# An antibody at the asparagine loop of baculoviral IAP repeat containing 5

An asparagine in a surface loop marked the centre of this site on baculoviral IAP repeat containing 5, from Archosauria. Both chains of the starting antibody Fv hydrogen-bonded to it, while a neighbouring tyrosine and the flanking helices offered surfaces for packing. All structures and binding changes described here were predicted by computation, and none was observed experimentally.

Target sequence: MLLKELGSASKLLSDFKDMYEYENRLKTFTNWPFRENCKCTPENMAKAGFVHCPDENEPDVVKCFFCLIELEGWEPNDDPWNEHIKRYNCGFLALTKPFDDLTMEEYYMLEMTRLRTFLVSVNQIILI

Starting Fv: VH: QITLKESGPTLVKPTQTLTLTCTFSGFSLSSGLALTSWIRQPPGKALEWLASILFEDVKLYNPSLKSRLTVTKDTSKNQVVLTMTNMDPVDTATYYCARRDLLHLGYWGQGTLVTVSS VL: DIQMTQSPSSLSTSVGDRVTITCRASQDIRFKLAWYQQKPGKAPKLLIYDAAFLQSGVASRFSGSGSGTDFTFTISSLQPEDVATYFCQQNFTFEYTFGQGTKLEIK

Co-folded model of the target and the binder:
């Protein structure tokens, strides 16, 4: 049970590592329902750190690759950046320079934060 | 060693505009892992967050004070500036600048007491 | 906004005693809680971040635990230099809020 949850978190952690790249996040929105006459475009979703995680019953589920916040029920006038930042103090959104300009040490600090987030989210069990 | 220092007037009159400057040493404001916040503490009371400035001049303000606050940064001078308009005696407090390296406020200035009185 | 409620508001105890302070958030804040120490006339000093991790340079007698809405801060063996006010802070949102503080004194 705990090992299965840790295995699932490990896979998600690994799969989302590539999502630091804007283009990789953008590619997940191929079947995203809002494209024109809206603020919640694939481009704005990707800029806000989201990846598209649809299921059969909920075609507009997104998750932040970094902080794992999951949002759904999008409307055309929802601004992805604003919806994300007002709900959670995400380390990805709080960067003081472009991600591509980070040093390896800064990148390592981000990865450690992302790891803690994934581990806590798996079971609510405190690793401390 | 990373340090922050607040500077500005220690006495202002009611209705005046307060301008405080936070000067950083030992790191650059262009670091991707930091954001700067202004926080105040009235004598004997809890800390109150005022404003933060993030990457690309994204600015966040305490909703109850938003109309009175402006935060800016000057990366060439390694400074963050807070402006607060229409000061009142209830705004008497120690004003701190603080730096967050990712998700927690690990570096604080020593603070500057600002007294608002006639 | 997210309200942070500390207990107790003050505490008087002896050197060597175990000290426990609690903090409750008005909503689920995951692990996004920090603990600070503040001595009179000084800036707050970060002790614990993300509920349980010691900031660099902080003595190991300080610890934190909890998640969700209920958090605990512990000093395993009180030292004379630990006389201060201690308070929690949520950073679950960018609109930071702080607990009212717990004043710790030595008998």

Numbering is sequential along each chain. Antibody residues are labelled heavy or light, and all others, such as the central Asn89, belong to the target.

## The light chain at Tyr88 and the Arg116 helix

The first variant carried light K32N, in CDR-L1, and predicted binding was stronger. The lysine had simply rested against Tyr88, whereas the asparagine kept that packing and added a hydrogen bond. A short, neutral amide probably suited the tyrosine better, even though light Tyr96 lost its hydrogen bond to Asn89. The change was kept.

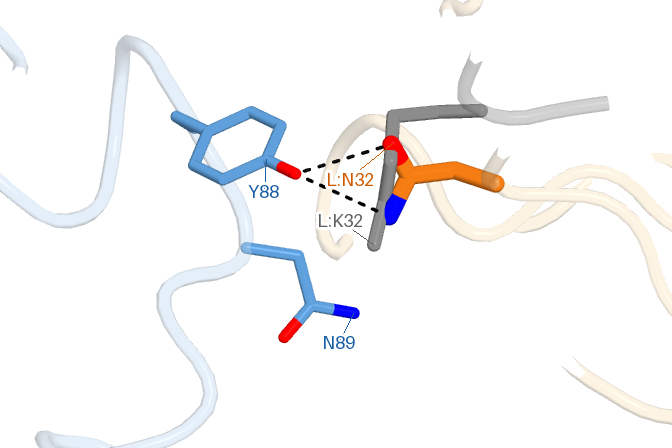
Light K32N beside target Tyr88 and Asn89, with the old side chain in gray, the new one in orange and target residues in blue. Throughout, dashed lines are the polar contacts of just the one model drawn; only those that persist from model to model count as bonds in the text.

With light F31R and light F53Y together, the modelled interaction got weaker. Light Phe31 had lain along Arg116, Thr117 and Val120, but arginine only grazed Val120. Light Phe53 had leaned on Arg116, and tyrosine found no lasting contact. Light Asn32 also stopped packing against Tyr88. Less aromatic cover on the helix was a likely cause, though neither change was isolated, and both were dropped.

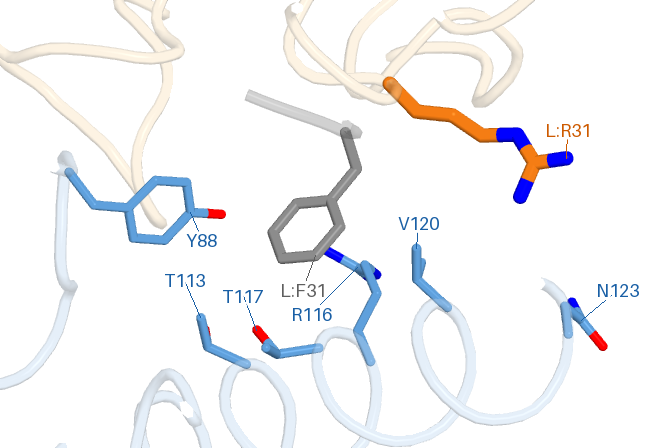
Light F31R with target Tyr88, Thr113, Arg116, Thr117 and Val120.

Light D50Y, in CDR-L2, reduced predicted binding and was discarded. The aspartate's backbone had hydrogen-bonded to Arg116, while the tyrosine lay against Val120 instead. Light Phe31 lost Thr117, and light Phe94 lost Ala94. A bulky neutral ring apparently made a poor substitute for an acid beside the positively charged arginine.

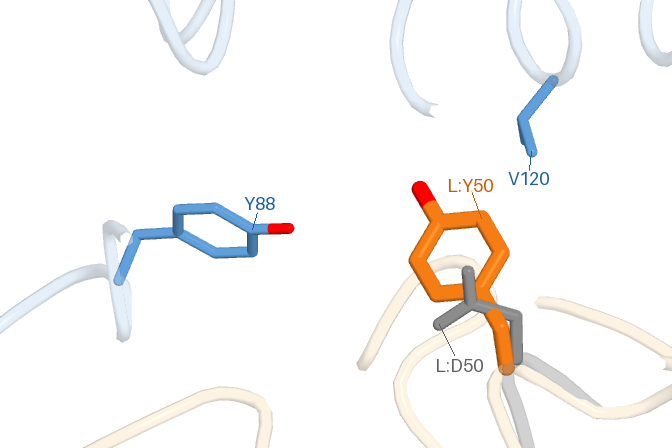
Light D50Y near target Tyr88 and Val120, with the old binder laid onto the new pose.

Predicted binding was essentially unchanged by light F31Y. Tyrosine held on to Val120 but gave up the phenylalanine's contacts with Arg116 and Thr117. Retaining an aromatic ring may have been enough, although the contacts did not explain why the loss cost so little. Phenylalanine stayed.

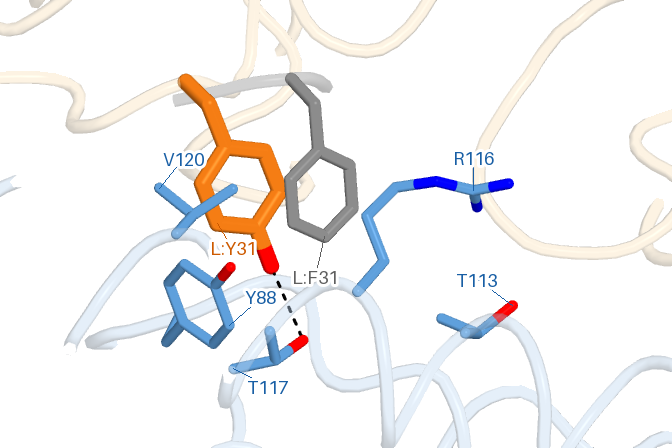
Light F31Y among target Tyr88, Thr113, Arg116, Thr117 and Val120.

Light D50E was neither superior nor inferior by the score. Glutamate preserved the charge and the backbone hydrogen bond to Arg116, and its extra length let it touch and hydrogen-bond to Thr113. Heavy Leu103 lost Thr113, however, amid other small rearrangements. Gains and losses seemed to cancel, and aspartate was retained.

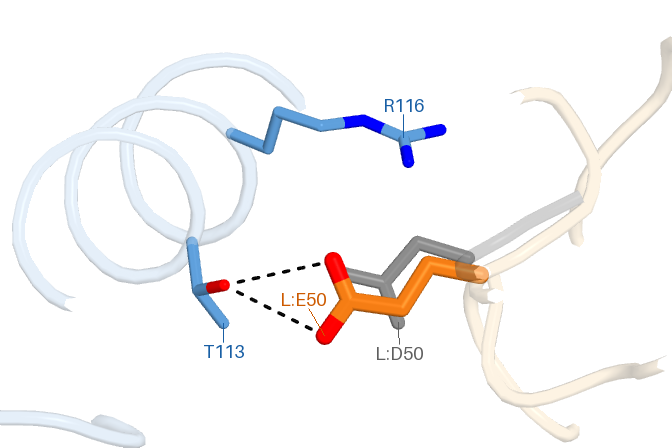
Light D50E beside target Thr113 and Arg116.

## The heavy chain along Gly91 to Thr96

Heavy L102W, in CDR-H3, improved predicted binding. The leucine had touched Glu106, Met109 and Leu110. Tryptophan kept Met109 and Leu110, left Glu106, and reached Gly91 and Thr113, so its broad ring probably helped by bridging the target's loop and helix. The antibody also shifted on the target: heavy Leu103 exchanged its Thr113 contact for a backbone hydrogen bond to Asn89, and light Arg30 met Val120. This change joined light K32N in the best design so far.

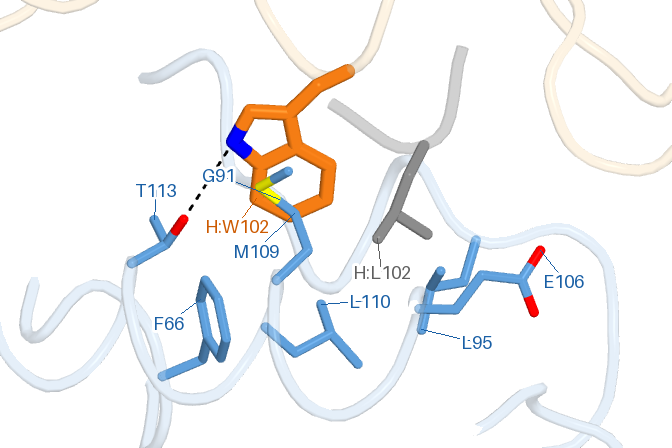
Heavy L102W with target Gly91, Glu106, Met109, Leu110 and Thr113.

The next variant combined heavy G32E and heavy L35R in CDR-H1, and the modelled interaction got stronger. Heavy Gly32 had only brushed Thr96, and glutamate made no stable contact. Heavy Leu35 had not engaged the target, but arginine lay against Thr96 and hydrogen-bonded to the Ala94 backbone, a natural role for a long chain tipped with donors.

Elsewhere, heavy Trp102 gained a hydrogen bond to the Gly91 backbone and heavy Phe55 reached Ile85, while heavy Arg100 lost its bond to Asn89. The contacts pointed to the new arginine, but the changes were never separated, so neither could take the credit alone. Both were carried forward.

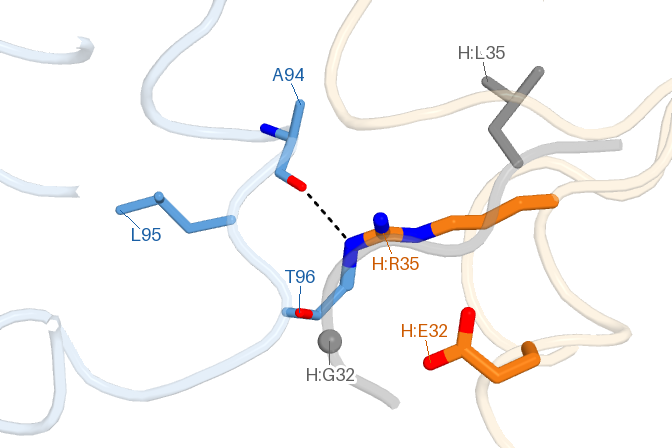
Heavy L35R and heavy G32E with target Ala94, Leu95 and Thr96.

## The CDR3 loops and CDR-L1 around Asn89

Light F94V, in CDR-L3, left predicted binding about the same. Valine touched Ile85 and Asn89 just as phenylalanine had, although heavy Leu103 lost its backbone hydrogen bond to Asn89. A smaller hydrophobic group appeared sufficient here, but it offered no advantage and was not adopted.

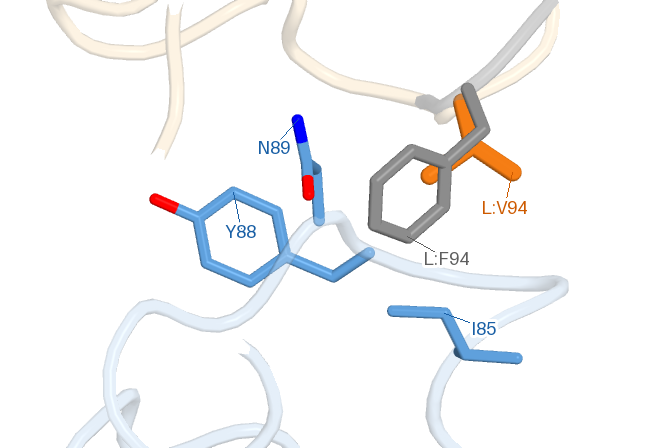
Light F94V beside target Ile85, Tyr88 and Asn89.

Pairing heavy D101E with light R30I made predicted binding far weaker. Neither acid at heavy position 101 had a steady partner on the target. Light Arg30 had by now been hydrogen-bonding to the Cys67 backbone and resting on Tyr88, whereas isoleucine, with no side-chain donor, touched Val120 instead. Heavy Trp102 also lost its bond to Gly91, and heavy Phe55 traded Ile85 and Leu93 for Thr96. The missing arginine was the likelier cause, though this variant alone could not show it. Neither change was kept.

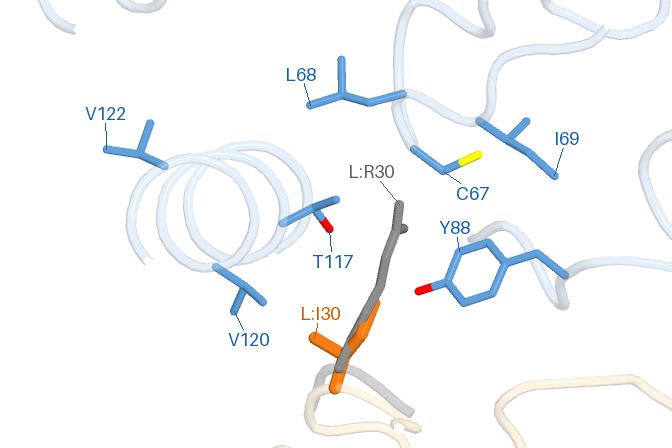
Light R30I with target Cys67, Tyr88, Thr117 and Val120.

Heavy R100T was inferior by the score and was set aside. The arginine no longer made a stable target contact, and threonine made none either. Heavy Arg35 moved its packing from Thr96 to Ala94, and heavy Leu54 replaced heavy Phe55 against Ile85. Direct contacts did not explain the result; the arginine may have supported the shape of CDR-H3.

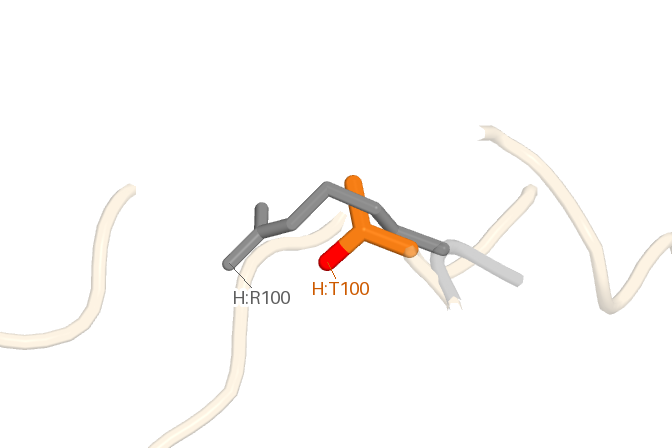
Heavy R100T, with no target residue close enough to be drawn.

Heavy L103S together with light F31I greatly reduced predicted binding. Heavy Leu103 had covered Asn89 and Gly91 and bonded to Asn89 through its backbone, while serine scarcely reached Asn89. Light Phe31 had spanned Thr113, Arg116, Thr117 and Val120, of which isoleucine retained only Val120. The antibody shifted, and heavy Phe55 left Trp81, Ile85 and Leu93. Shrinking side chains on both the loop and the helix plausibly loosened the whole fit, but their shares of the loss were unknown. Both changes were dropped.

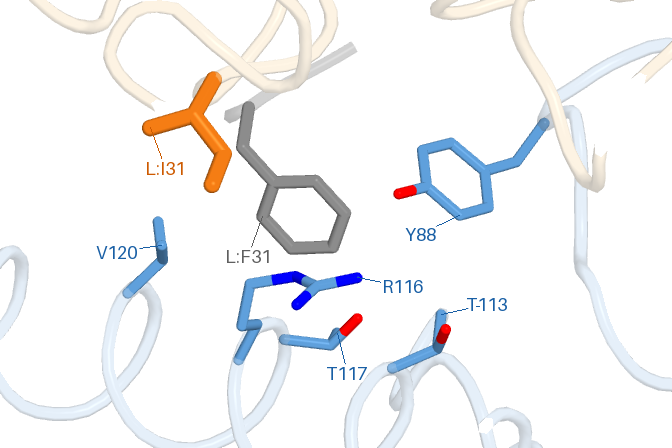
Light F31I with target Tyr88, Thr113, Arg116, Thr117 and Val120.

## The rim near Lys86, Arg87 and Cys67

Heavy L33G with heavy V58L was expected neither to help nor to hurt. Heavy position 33 lacked a lasting contact with either residue. Heavy Val58 had skimmed Ile85, and the longer leucine reached Asn82 and Lys86. That gain may have been offset elsewhere, since light Asp50 lost its salt bridge to Arg116, heavy Arg35 lost Thr96 and heavy Phe55 lost Leu93. The best design so far stood.

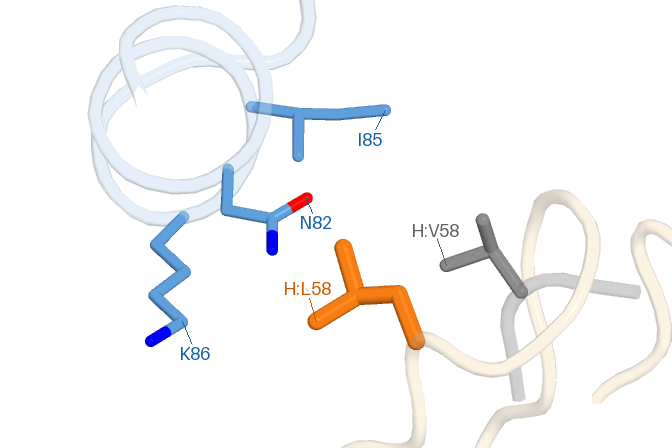
Heavy V58L beside target Asn82, Ile85 and Lys86.

When light R30I was made alone, the modelled interaction got much weaker. Again the Cys67 hydrogen bond and Tyr88 packing gave way to a contact with Val120, and again heavy Trp102 lost its bond to Gly91. This change was therefore sufficient for a large loss without heavy D101E. The arginine, which stayed, probably anchored an orientation that also served the heavy chain.

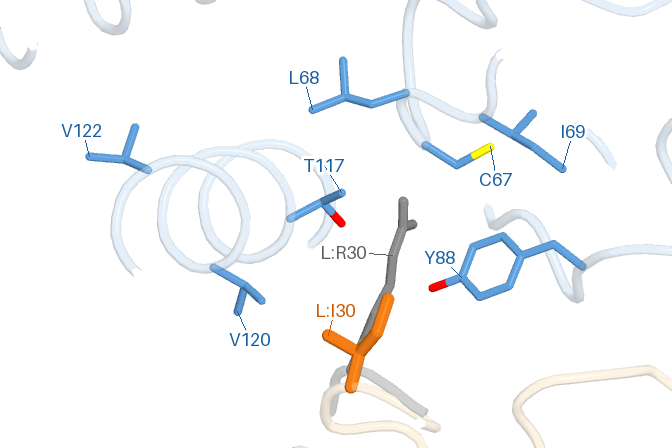
Light R30I near target Cys67, Leu68, Ile69, Tyr88 and Val120.

Heavy A34V combined with light T93R was expected to hurt binding. Neither alanine nor valine at heavy position 34 held a steady contact. Light Thr93 had lightly touched Lys86, Arg87 and Asn89, and arginine hydrogen-bonded to the Arg87 backbone. Heavy Arg35 gained a bond to the Leu93 backbone but left Thr96, and heavy Phe55 lost Ile85 and Leu93. Lost hydrophobic packing, or added positive charge beside Lys86 and Arg87, may have outweighed the new bonds. The changes were not tested separately, and neither was kept.

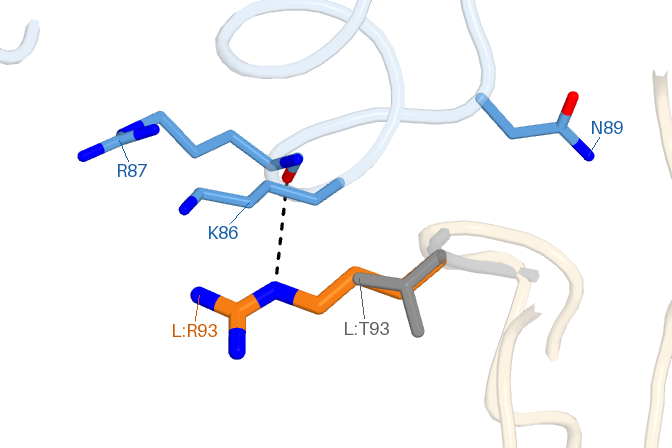
Light T93R beside target Lys86, Arg87 and Asn89.

## The interface as a whole

The best design overall carried light K32N with heavy G32E, L35R and L102W, and its predicted binding was far stronger than that of the starting Fv.

Final Fv: VH: QITLKESGPTLVKPTQTLTLTCTFSGFSLSSELARTSWIRQPPGKALEWLASILFEDVKLYNPSLKSRLTVTKDTSKNQVVLTMTNMDPVDTATYYCARRDWLHLGYWGQGTLVTVSS VL: DIQMTQSPSSLSTSVGDRVTITCRASQDIRFNLAWYQQKPGKAPKLLIYDAAFLQSGVASRFSGSGSGTDFTFTISSLQPEDVATYFCQQNFTFEYTFGQGTKLEIK

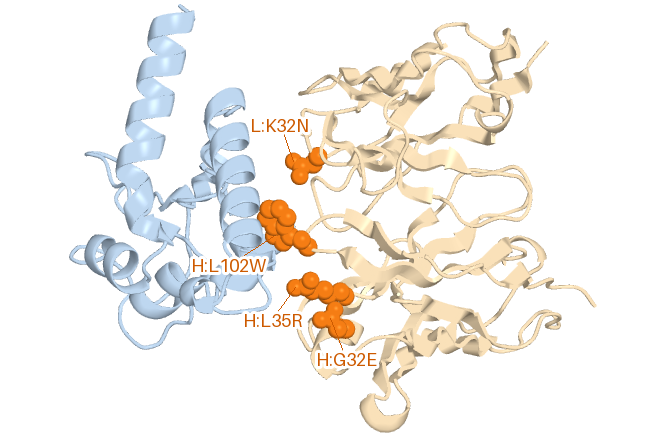
The final complex, with the target in pale blue, the binder in pale orange and side chains that differ from the start as orange spheres.

The predictions favored a binder that gripped the Tyr88 and Asn89 loop while covering the adjacent helices. On the loop, they preferred a small amide at light 32 for Tyr88, with heavy Leu103, light Asn91 and light Phe92 offering backbone hydrogen bonds to Asn89. Aromatic rings supplied the cover: tryptophan at heavy 102 between Gly91 and the Met109 helix, phenylalanine or tyrosine at light 31 near Val120, and heavy Phe55 against Trp81, Ile85 and Leu93. Arginines at light 30 and heavy 35, the latter tested only alongside heavy Glu32, reached the target backbone at Cys67 and Ala94. Either acid at light 50 suited Arg116, and a modest hydrophobic group sufficed at light 94.

The predictions disfavored isoleucine at light 30, tyrosine at light 50, shrinking heavy 103 and light 31 together, and threonine in place of the seemingly idle heavy Arg100. Added contacts at the rim brought no predicted gain when established ones were lost.